The target is a TfoX C-terminal domain-containing protein from Deinococcus.

Target sequence: MSVPDSASVALLLNLGDKSARMLSSVGIHTVGELRAVGPVEAYQRLQVMGERPSLTLLWAMVAGLRGEHWNTLGHKEKLSLQRQLTTE

Starting nanobody, numbered sequentially along the chain: QVKLQQSGGGLVQPGGSLRLSCAASESIRRTAFMGWYRQAPGNQRELVATILGRGLILYADSVKGRFTISRDNAKNTVYLQMNNLEPGDTAVYYCNLKILDEGGRFQDYWGQGTQVTVSS

Here is the predicted structure of the unmutated complex.
Amino acid sequence: MSVPDSASVALLLNLGDKSARMLSSVGIHTVGELRAVGPVEAYQRLQVMGERPSLTLLWAMVAGLRGEHWNTLGHKEKLSLQRQLTTE
Amino acid sequence: QVKLQQSGGGLVQPGGSLRLSCAASESIRRTAFMGWYRQAPGNQRELVATILGRGLILYADSVKGRFTISRDNAKNTVYLQMNNLEPGDTAVYYCNLKILDEGGRFQDYWGQGTQVTVSS
């Protein structure tokens, strides 16, 4: 099922009302906005604003924008995403 | 358990400079967030400056152009260079590190705080 970019992020596969509330706190309300900001930066904005998002939320956003369940992300991709979060 | 030791605060005249340091007892290479916050009496703690992954550096609008955040990975230390200080910069400054542990969880560490006072 394809979710339009104008739809609330709550309707994106892997996301729901809790995720949408957190993303709203950083100015991300729609799928299109999430796609434009990107999952890694969206996650970082949540950290800056004092939210404590789990890494599962990062997996959920990455996979959800592809139309895939978050548990299909491979180990190498998860490590790459985690590396993008660090300040090395 | 990571320990953070802050130093560098004090009393300074308007227009002066101070450099704050925050030394970590362990490596900061897996740090997801390196930041400085400040809190004046009667106010909420506010973000001053942060280093995030992918080279993102953010400053509060009130300090942009006057403060510089930096790090030295070899010394496991985060710095805040504060120039052109104003009375409104008077606050207790706290460093904060969020480090990704082996289980993929962020562990949150705070320094003890250091007073910065800018005389009017």

Every structure and binding outcome here is a computed prediction, and none has been measured.

### Mutant 1: L100→N, D108→Y

The variant with L100→N and D108→Y, both in CDR3, is predicted to bind the target worse than the starting design, our initial reference. In the reference, L100 rests against target Q82 and D108 forms a salt bridge with target R52. The mutant cannot be placed reliably on the target. Losing either the hydrophobic contact or the charge pair could be responsible.

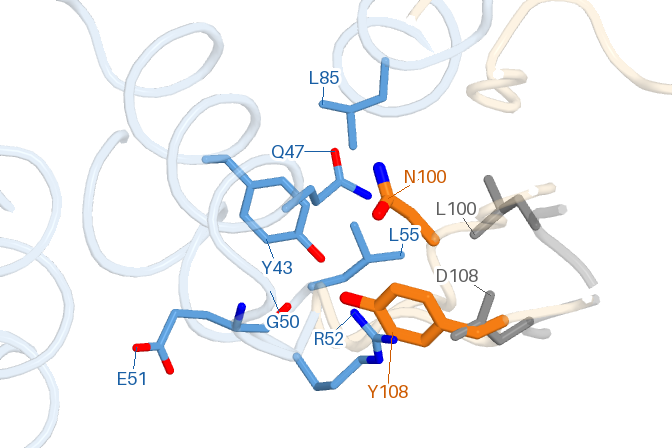
L100→N and D108→Y overlaid on the reference pose near target R52, L55 and L85, with old side chains gray, new ones orange and target residues blue. Only one of the repeated predictions is pictured each time, with dashes for its possible hydrogen bonds; only those that persist from model to model count as bonds in the text.

### Mutant 2: L52→N, F106→S

All told, the variant with L52→N in CDR2 and F106→S in CDR3 is expected to bind more weakly. Binder L52 lies against target Q44 and V48, while F106 covers target Y43 and Q47. Both replacements trade nonpolar surface for a polar group, which may be why no convincing binding arrangement emerges.

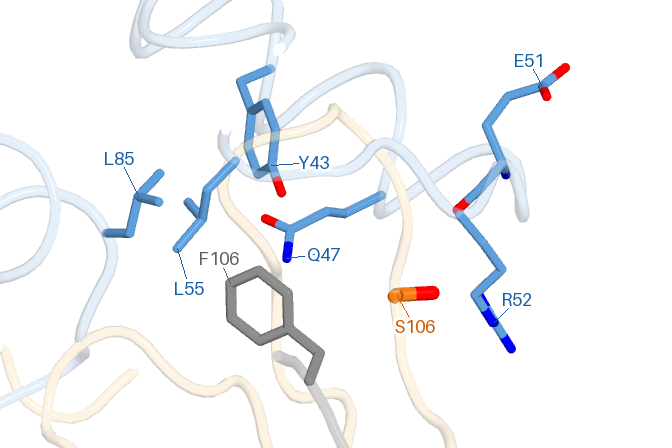
F106→S overlaid on the reference pose, beside target Y43, Q47 and R52.

### Mutant 3: A32→F, G104→I, D108→I

The A32→F, G104→I, D108→I form of the binder is predicted to grip less tightly. A32 in CDR1 only grazes target L85 and T86, as G104 in CDR3 does target L55 and Q82. Bulky side chains could crowd these spots, and I108 cannot keep the salt bridge to target R52. The mutant's placement is too uncertain to tell which matters.

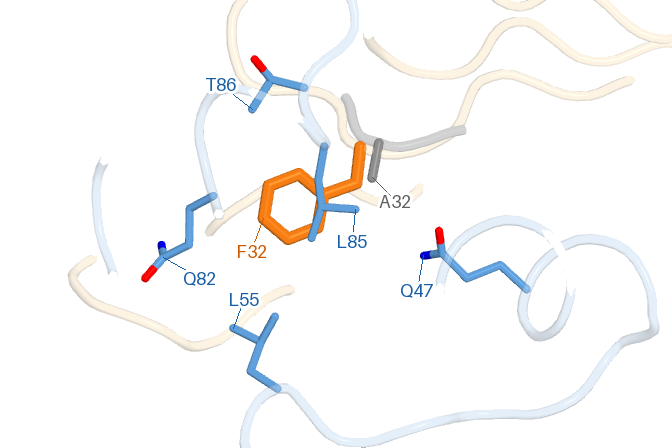
A32→F with target Q82, L85 and T86.

### Mutant 4: L52→P, R54→N, K98→L

The L52→P, R54→N, K98→L variant probably binds worse, going by the prediction. In CDR2, L52 contacts target Q44 and V48 and R54 leans on target Q84, while K98 in CDR3 just brushes target Q47. No dependable complex is found for the mutant. Proline may distort the CDR2 backbone, and asparagine lacks arginine's reach.

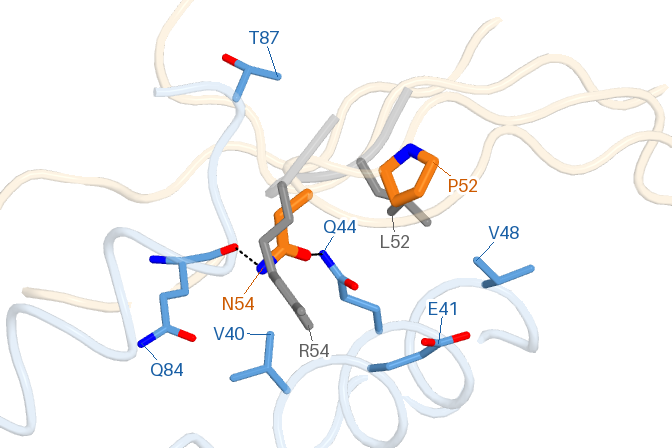
R54→N and L52→P with target Q44, V48 and Q84.

### Mutant 5: F33→Y

Overall, the F33→Y variant is computed to bind about the same, so the reference keeps phenylalanine. This CDR1 ring sits on target V48, and as tyrosine it also meets target Q44 and Q47. Preserving the aromatic ring plausibly preserves the packing, but the wider contact brings no clear benefit.

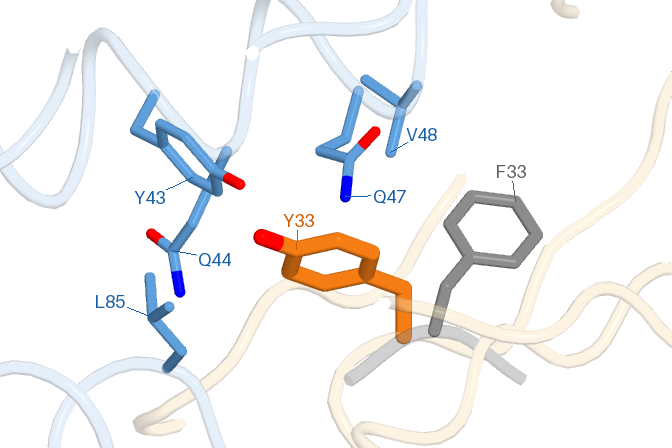
F33→Y with target Q44, Q47 and V48.

### Mutant 6: I51→L, L52→I

The I51→L, L52→I form is expected to hold the target less tightly. In the reference CDR2, I51 hardly reaches target T87, and L52 lies on target Q44 and V48. The swap preserves hydrophobicity, yet the mutant has no well-defined position on the target. Side-chain branching may matter, though the contacts do not settle it.

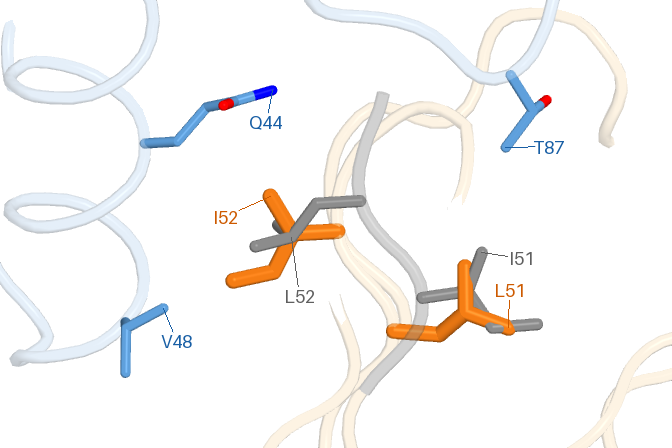
L52→I and I51→L with target Q44, V48 and T87.

### Mutant 7: L58→M, L100→K

The variant with L58→M in CDR2 and L100→K in CDR3 is predicted to bind worse. L58 has only a glancing contact with target V48, whereas L100 sits against target Q82. Putting a charge there looks like the harsher change, but the two are not separated and the new contacts cannot be trusted.

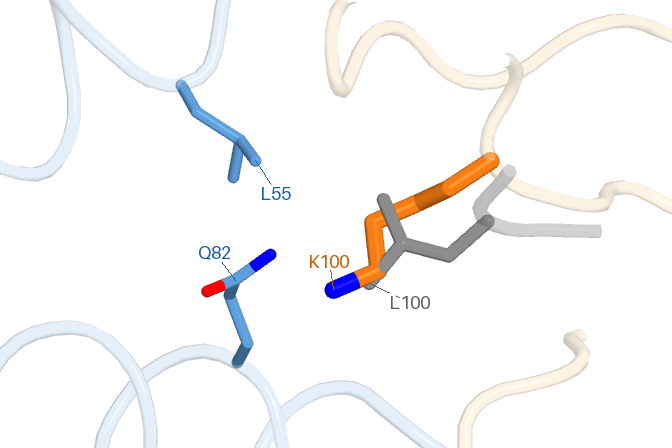
L100→K overlaid on the reference pose near target L55 and Q82.

### Mutant 8: R30→G, I51→A, L52→H

All told, the R30→G, I51→A, L52→H variant is modelled as binding more weakly. R30 in CDR1 and I51 in CDR2 only skim target T86 and T87, respectively. Trimming them might loosen the loops, and histidine is a more polar partner than leucine for target V48. No reliable pose is available to check either idea.

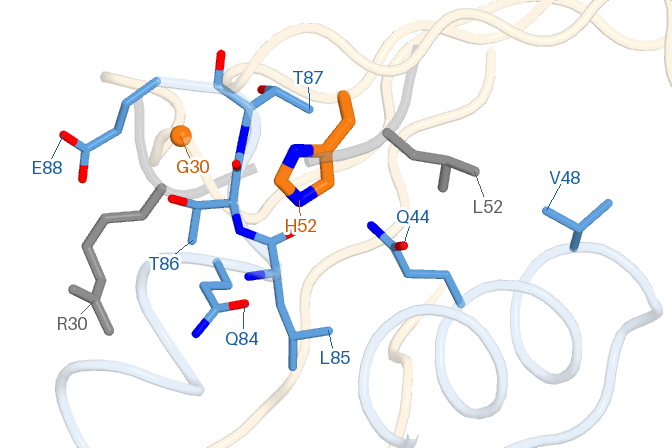
L52→H and R30→G overlaid on the reference pose, with target Q44, V48 and T86.

### Mutant 9: T31→P

The T31→P form of the binder is predicted to grip far more tightly, and it replaces the starting design as the reference. T31 in CDR1 makes backbone hydrogen bonds with target T87, whereas P31 nestles against target T86. The binder shifts, and CDR3 gains contacts: G104 forms a backbone-to-backbone hydrogen bond with target L55, R105 meets target S54, and F106 makes a backbone hydrogen bond to target R52.

Proline has no amide hydrogen to donate, and it restricts the backbone. It may hold CDR1 in a shape that lets the whole binder seat better, outweighing the lost bonds.

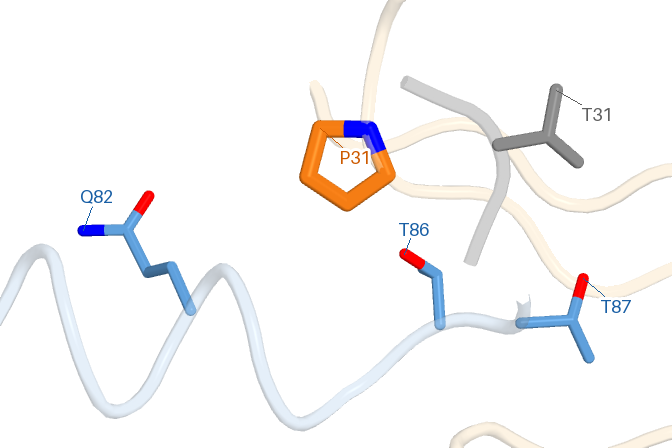
T31→P with target Q82, T86 and T87.

### Mutant 10: F33→Y, G103→L

The F33→Y, G103→L variant binds far worse than the new reference in the prediction. F33 now lies against target Q44, Q47 and V48. Y33 gives up target Q47, reaches target L85 and T86, and hydrogen bonds to the L85 backbone. Position 103 in CDR3 makes no lasting contact either way.

Elsewhere, binder L100 loses target L55 and Q82, although R54 and K98 pick up target E88 and V48. The hydroxyl may draw the ring into a less useful position, or leucine may strain CDR3.

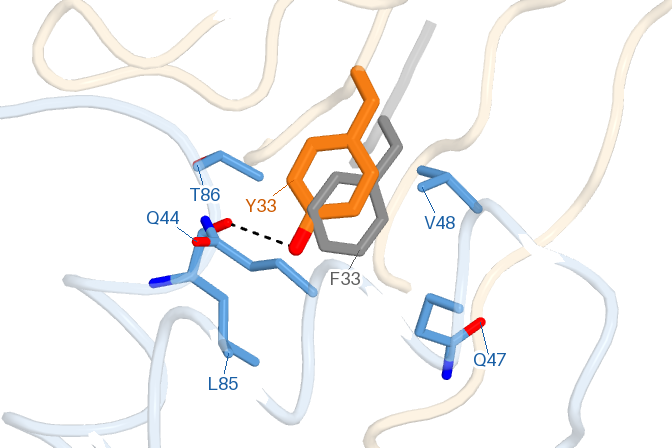
F33→Y with target Q44, Q47, V48, L85 and T86.

### Mutant 11: F33→Y, G53→T, G103→L

Taken together, F33→Y, G53→T and G103→L give stronger predicted binding, and all three enter the reference. G53 in CDR2 only brushes the target, but T53 hydrogen bonds to target Q44. Y33 keeps the ring's packing and adds hydrogen bonds to target Q44 and Q47, while L103 makes just fleeting contact. The pose shifts, bringing P31 against target E88 and R54 against target T87 and E88.

Only G53→T separates this mutant from the previous one, so it accounts for the turnaround in this background, perhaps by anchoring CDR2 where the tyrosine can use its hydroxyl well. Binder L100 loses the same contacts here, which suggests they are dispensable.

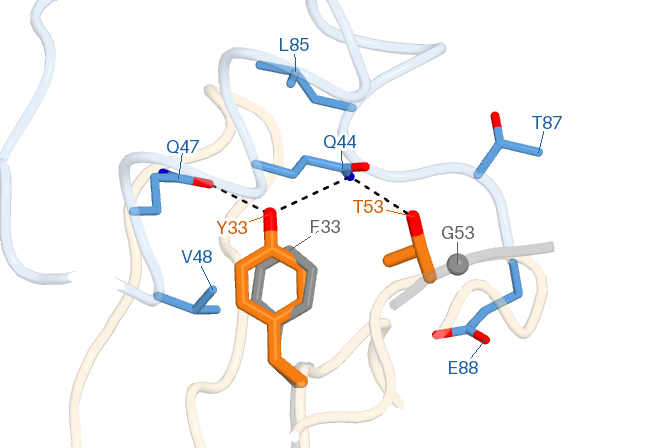
F33→Y and G53→T, with the old binder laid onto the new pose beside target Q44, Q47 and V48.

### Mutant 12: L56→F, L58→F, D101→S

The L56→F, L58→F, D101→S form is expected to grip far less tightly. The CDR2 leucines 56 and 58 rest on target E41 and R45, and D101 in CDR3 lightly touches target T86. Rigid aromatic rings may fit this charged stretch of helix poorly, but the mutant yields no trustworthy complex, and an effect of the serine remains possible.

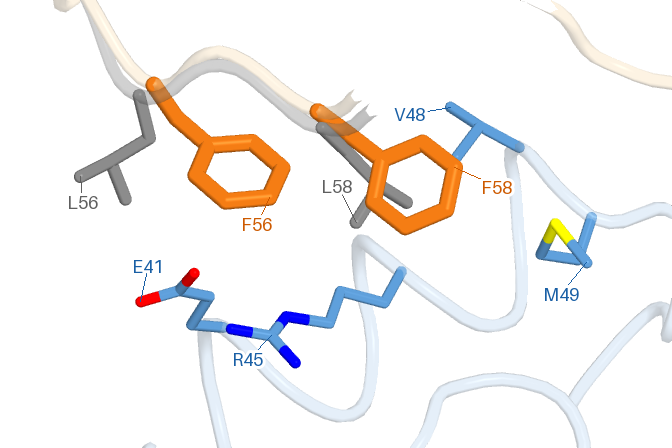
L58→F and L56→F overlaid on the reference pose near target E41 and R45.

### Mutant 13: Y33→H, L52→Y

The Y33→H, L52→Y variant is predicted to bind far worse. Both original residues contact target V48, and Y33 also hydrogen bonds to target Q44 and Q47. Histidine may be too short to make those bonds, while tyrosine at 52 could overfill the space beside it. Where the mutant would sit is unresolved.

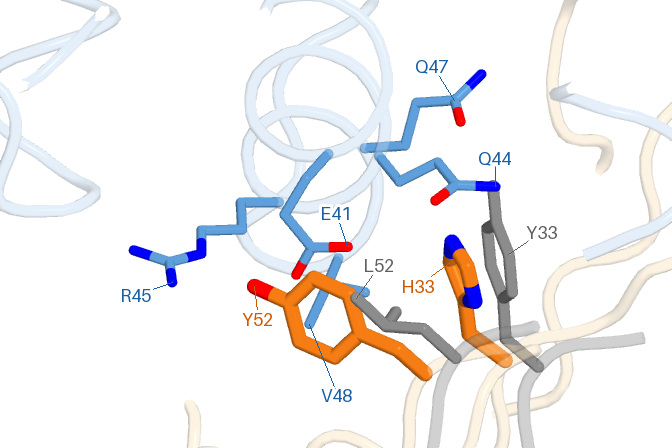
Y33→H and L52→Y with target Q44, Q47 and V48.

### Mutant 14: L56→R, G104→A

All told, the L56→R, G104→A variant is computed to bind more strongly, and it becomes the reference. In CDR2, R56 turns simple packing against target E41 into a salt bridge, despite lying near the positive target R45. In CDR3, A104 retains the backbone hydrogen bond to target Q47 and adds a methyl group against target L85. Either could explain the gain.

Other contacts rearrange too. Binder E102 gains a backbone hydrogen bond to target Q82, for example, while Y33 loses its bond to target Q44 and L52 leaves target V48.

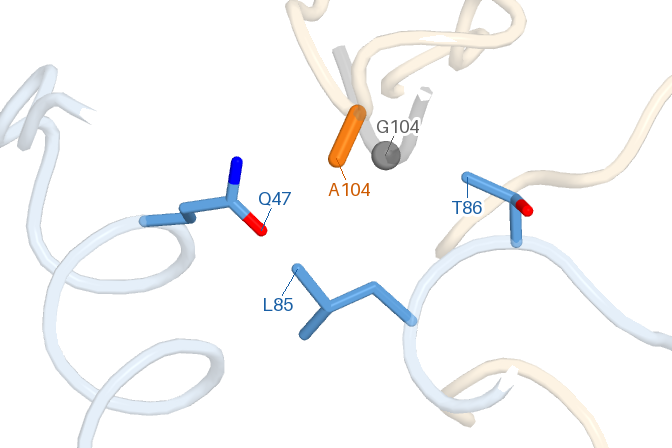
G104→A with target Q47, L85 and T86.

### Mutant 15: K98→V, F106→S

The K98→V, F106→S form is modelled as gripping far less tightly. In CDR3, K98 lies against target V48, but the shorter valine finds no steady partner. F106 spans target Q47, G50 and R52, with a backbone hydrogen bond to the last, while serine scarcely touches Q47. Both positions seem to need their reach, though their shares of the loss are unknown.

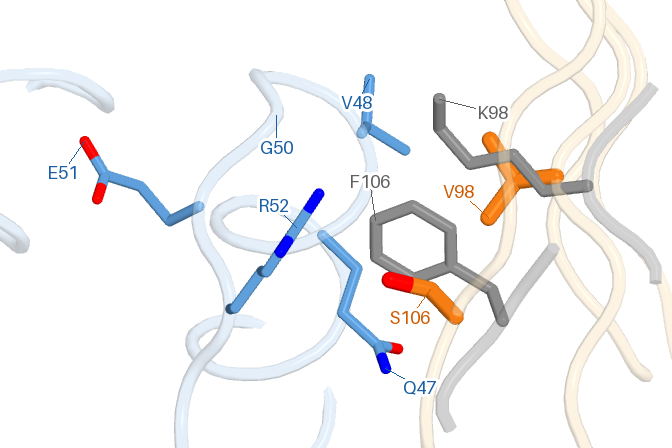
F106→S and K98→V with target Q47, V48, G50 and R52.

### Mutant 16: T53→I, L58→Y, A104→W

The T53→I, L58→Y, A104→W variant is expected to bind far worse. I53 lacks threonine's hydroxyl, bonding to target Q44 through backbone instead and resting on target T86. Y58 extends to target V26, R45 and M49, where leucine made only light contact with E41 and R45. W104 spreads over target Q82, L85 and T86 but loses the backbone bond to target Q47, and K98 comes off target V48.

The larger side chains apparently gain contacts at the edges at the expense of better ones in the center.

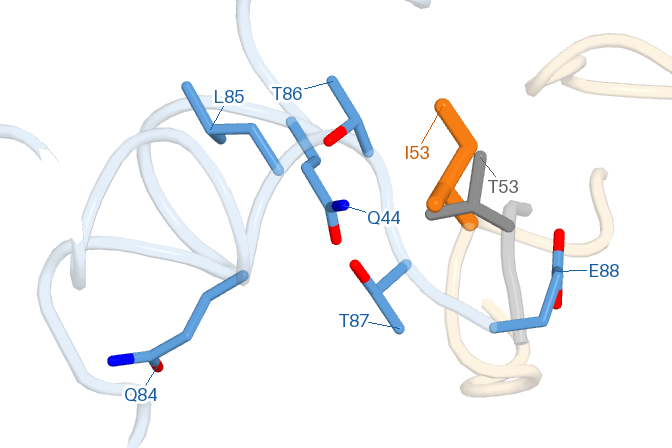
T53→I with target Q44, T86 and T87.

### Mutant 17: Y33→R

Overall, the Y33→R variant is predicted to bind far more weakly. Y33 in CDR1 fits against target Q44, Q47 and V48 and hydrogen bonds to Q47, whereas arginine leaves the binder without a credible docking position. This lone replacement isolates the site: a flexible, charged chain seems a poor substitute for a ring beside the target's valine.

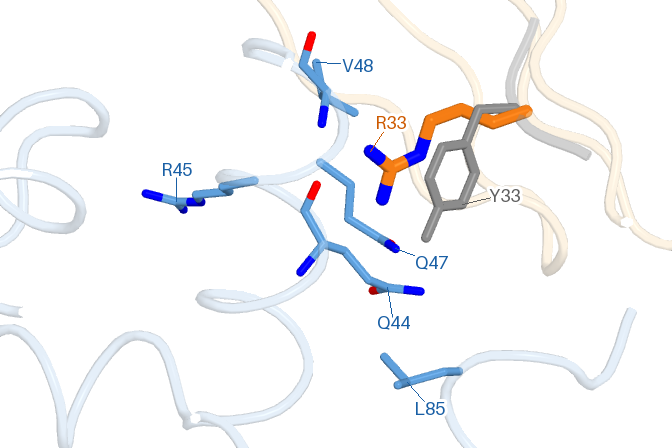
Y33→R overlaid on the reference pose near target Q44, R45, Q47 and V48.

### Mutant 18: P31→T, K98→E

The P31→T, K98→E form is computed to hold the target far less tightly. P31 contacts target T86 and E88, and K98 contacts target V48, but the mutant's contacts cannot be assigned. Removing proline may relax CDR1, and glutamate both shortens the CDR3 side chain and reverses its charge. Either or both could be costly.

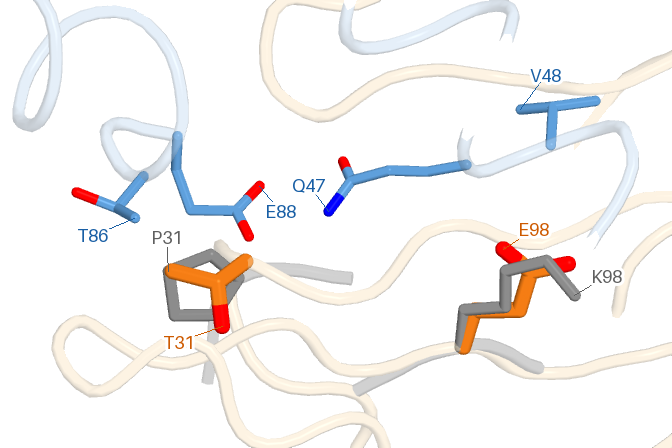
K98→E and P31→T overlaid on the reference pose, with target V48, T86 and E88.

### Mutant 19: M34→R, R105→Q

The M34→R, R105→Q variant is predicted to bind better and becomes the reference. Neither old residue has a stable target contact at this stage. Q105 in CDR3 now hydrogen bonds to target Y43, while R34 in CDR1 only grazes target E88. Framework L47 moves from target V48 to M49, and F106 loses target G50. The new hydrogen bond is the most visible explanation, but neither replacement is tested alone.

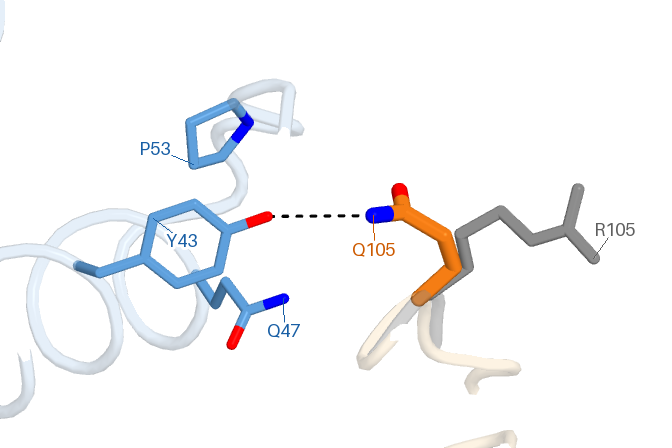
R105→Q with target Y43, Q47 and P53.

### The resulting design

Mutant 19 is the best overall, with a confidently modelled interface and far better predicted binding than the start. It carries T31→P, F33→Y, M34→R, G53→T, L56→R, G103→L, G104→A and R105→Q.

Final sequence: QVKLQQSGGGLVQPGGSLRLSCAASESIRRPAYRGWYRQAPGNQRELVATILTRGRILYADSVKGRFTISRDNAKNTVYLQMNNLEPGDTAVYYCNLKILDELAQFQDYWGQGTQVTVSS

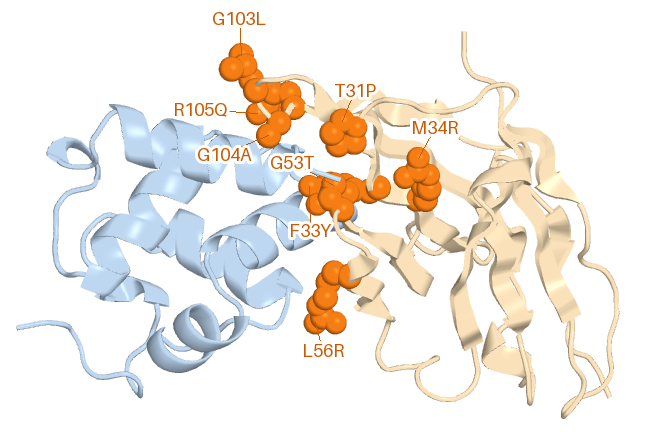
The whole final complex, with the target pale blue, the binder pale orange and side chains that differ from the start as orange spheres.

### What this target wants

The predictions favor a binder that combines packing with hydrogen bonds along the target helix from E41 to M49. That means an aromatic ring at binder position 33 against target Q44, Q47 and V48, threonine at 53 for target Q44, and proline at 31 beside target T86 and E88. These three positions have the most direct evidence.

With support only from combined replacements, the predictions also favor arginine at 56 for target E41, a small alanine at 104 against target L85, and glutamine at 105 for target Y43. They favor keeping binder L52, the long K98 side chain, the F106 ring and the D108 salt bridge to target R52.

The changes to avoid, as modelled, are arginine at 33, shortening 98 and 106 together, and combinations that replace L52 or put bulky side chains at 58 or 104. A close fit around target Q44, Q47 and V48 appears to count for more than extra contact at the edges.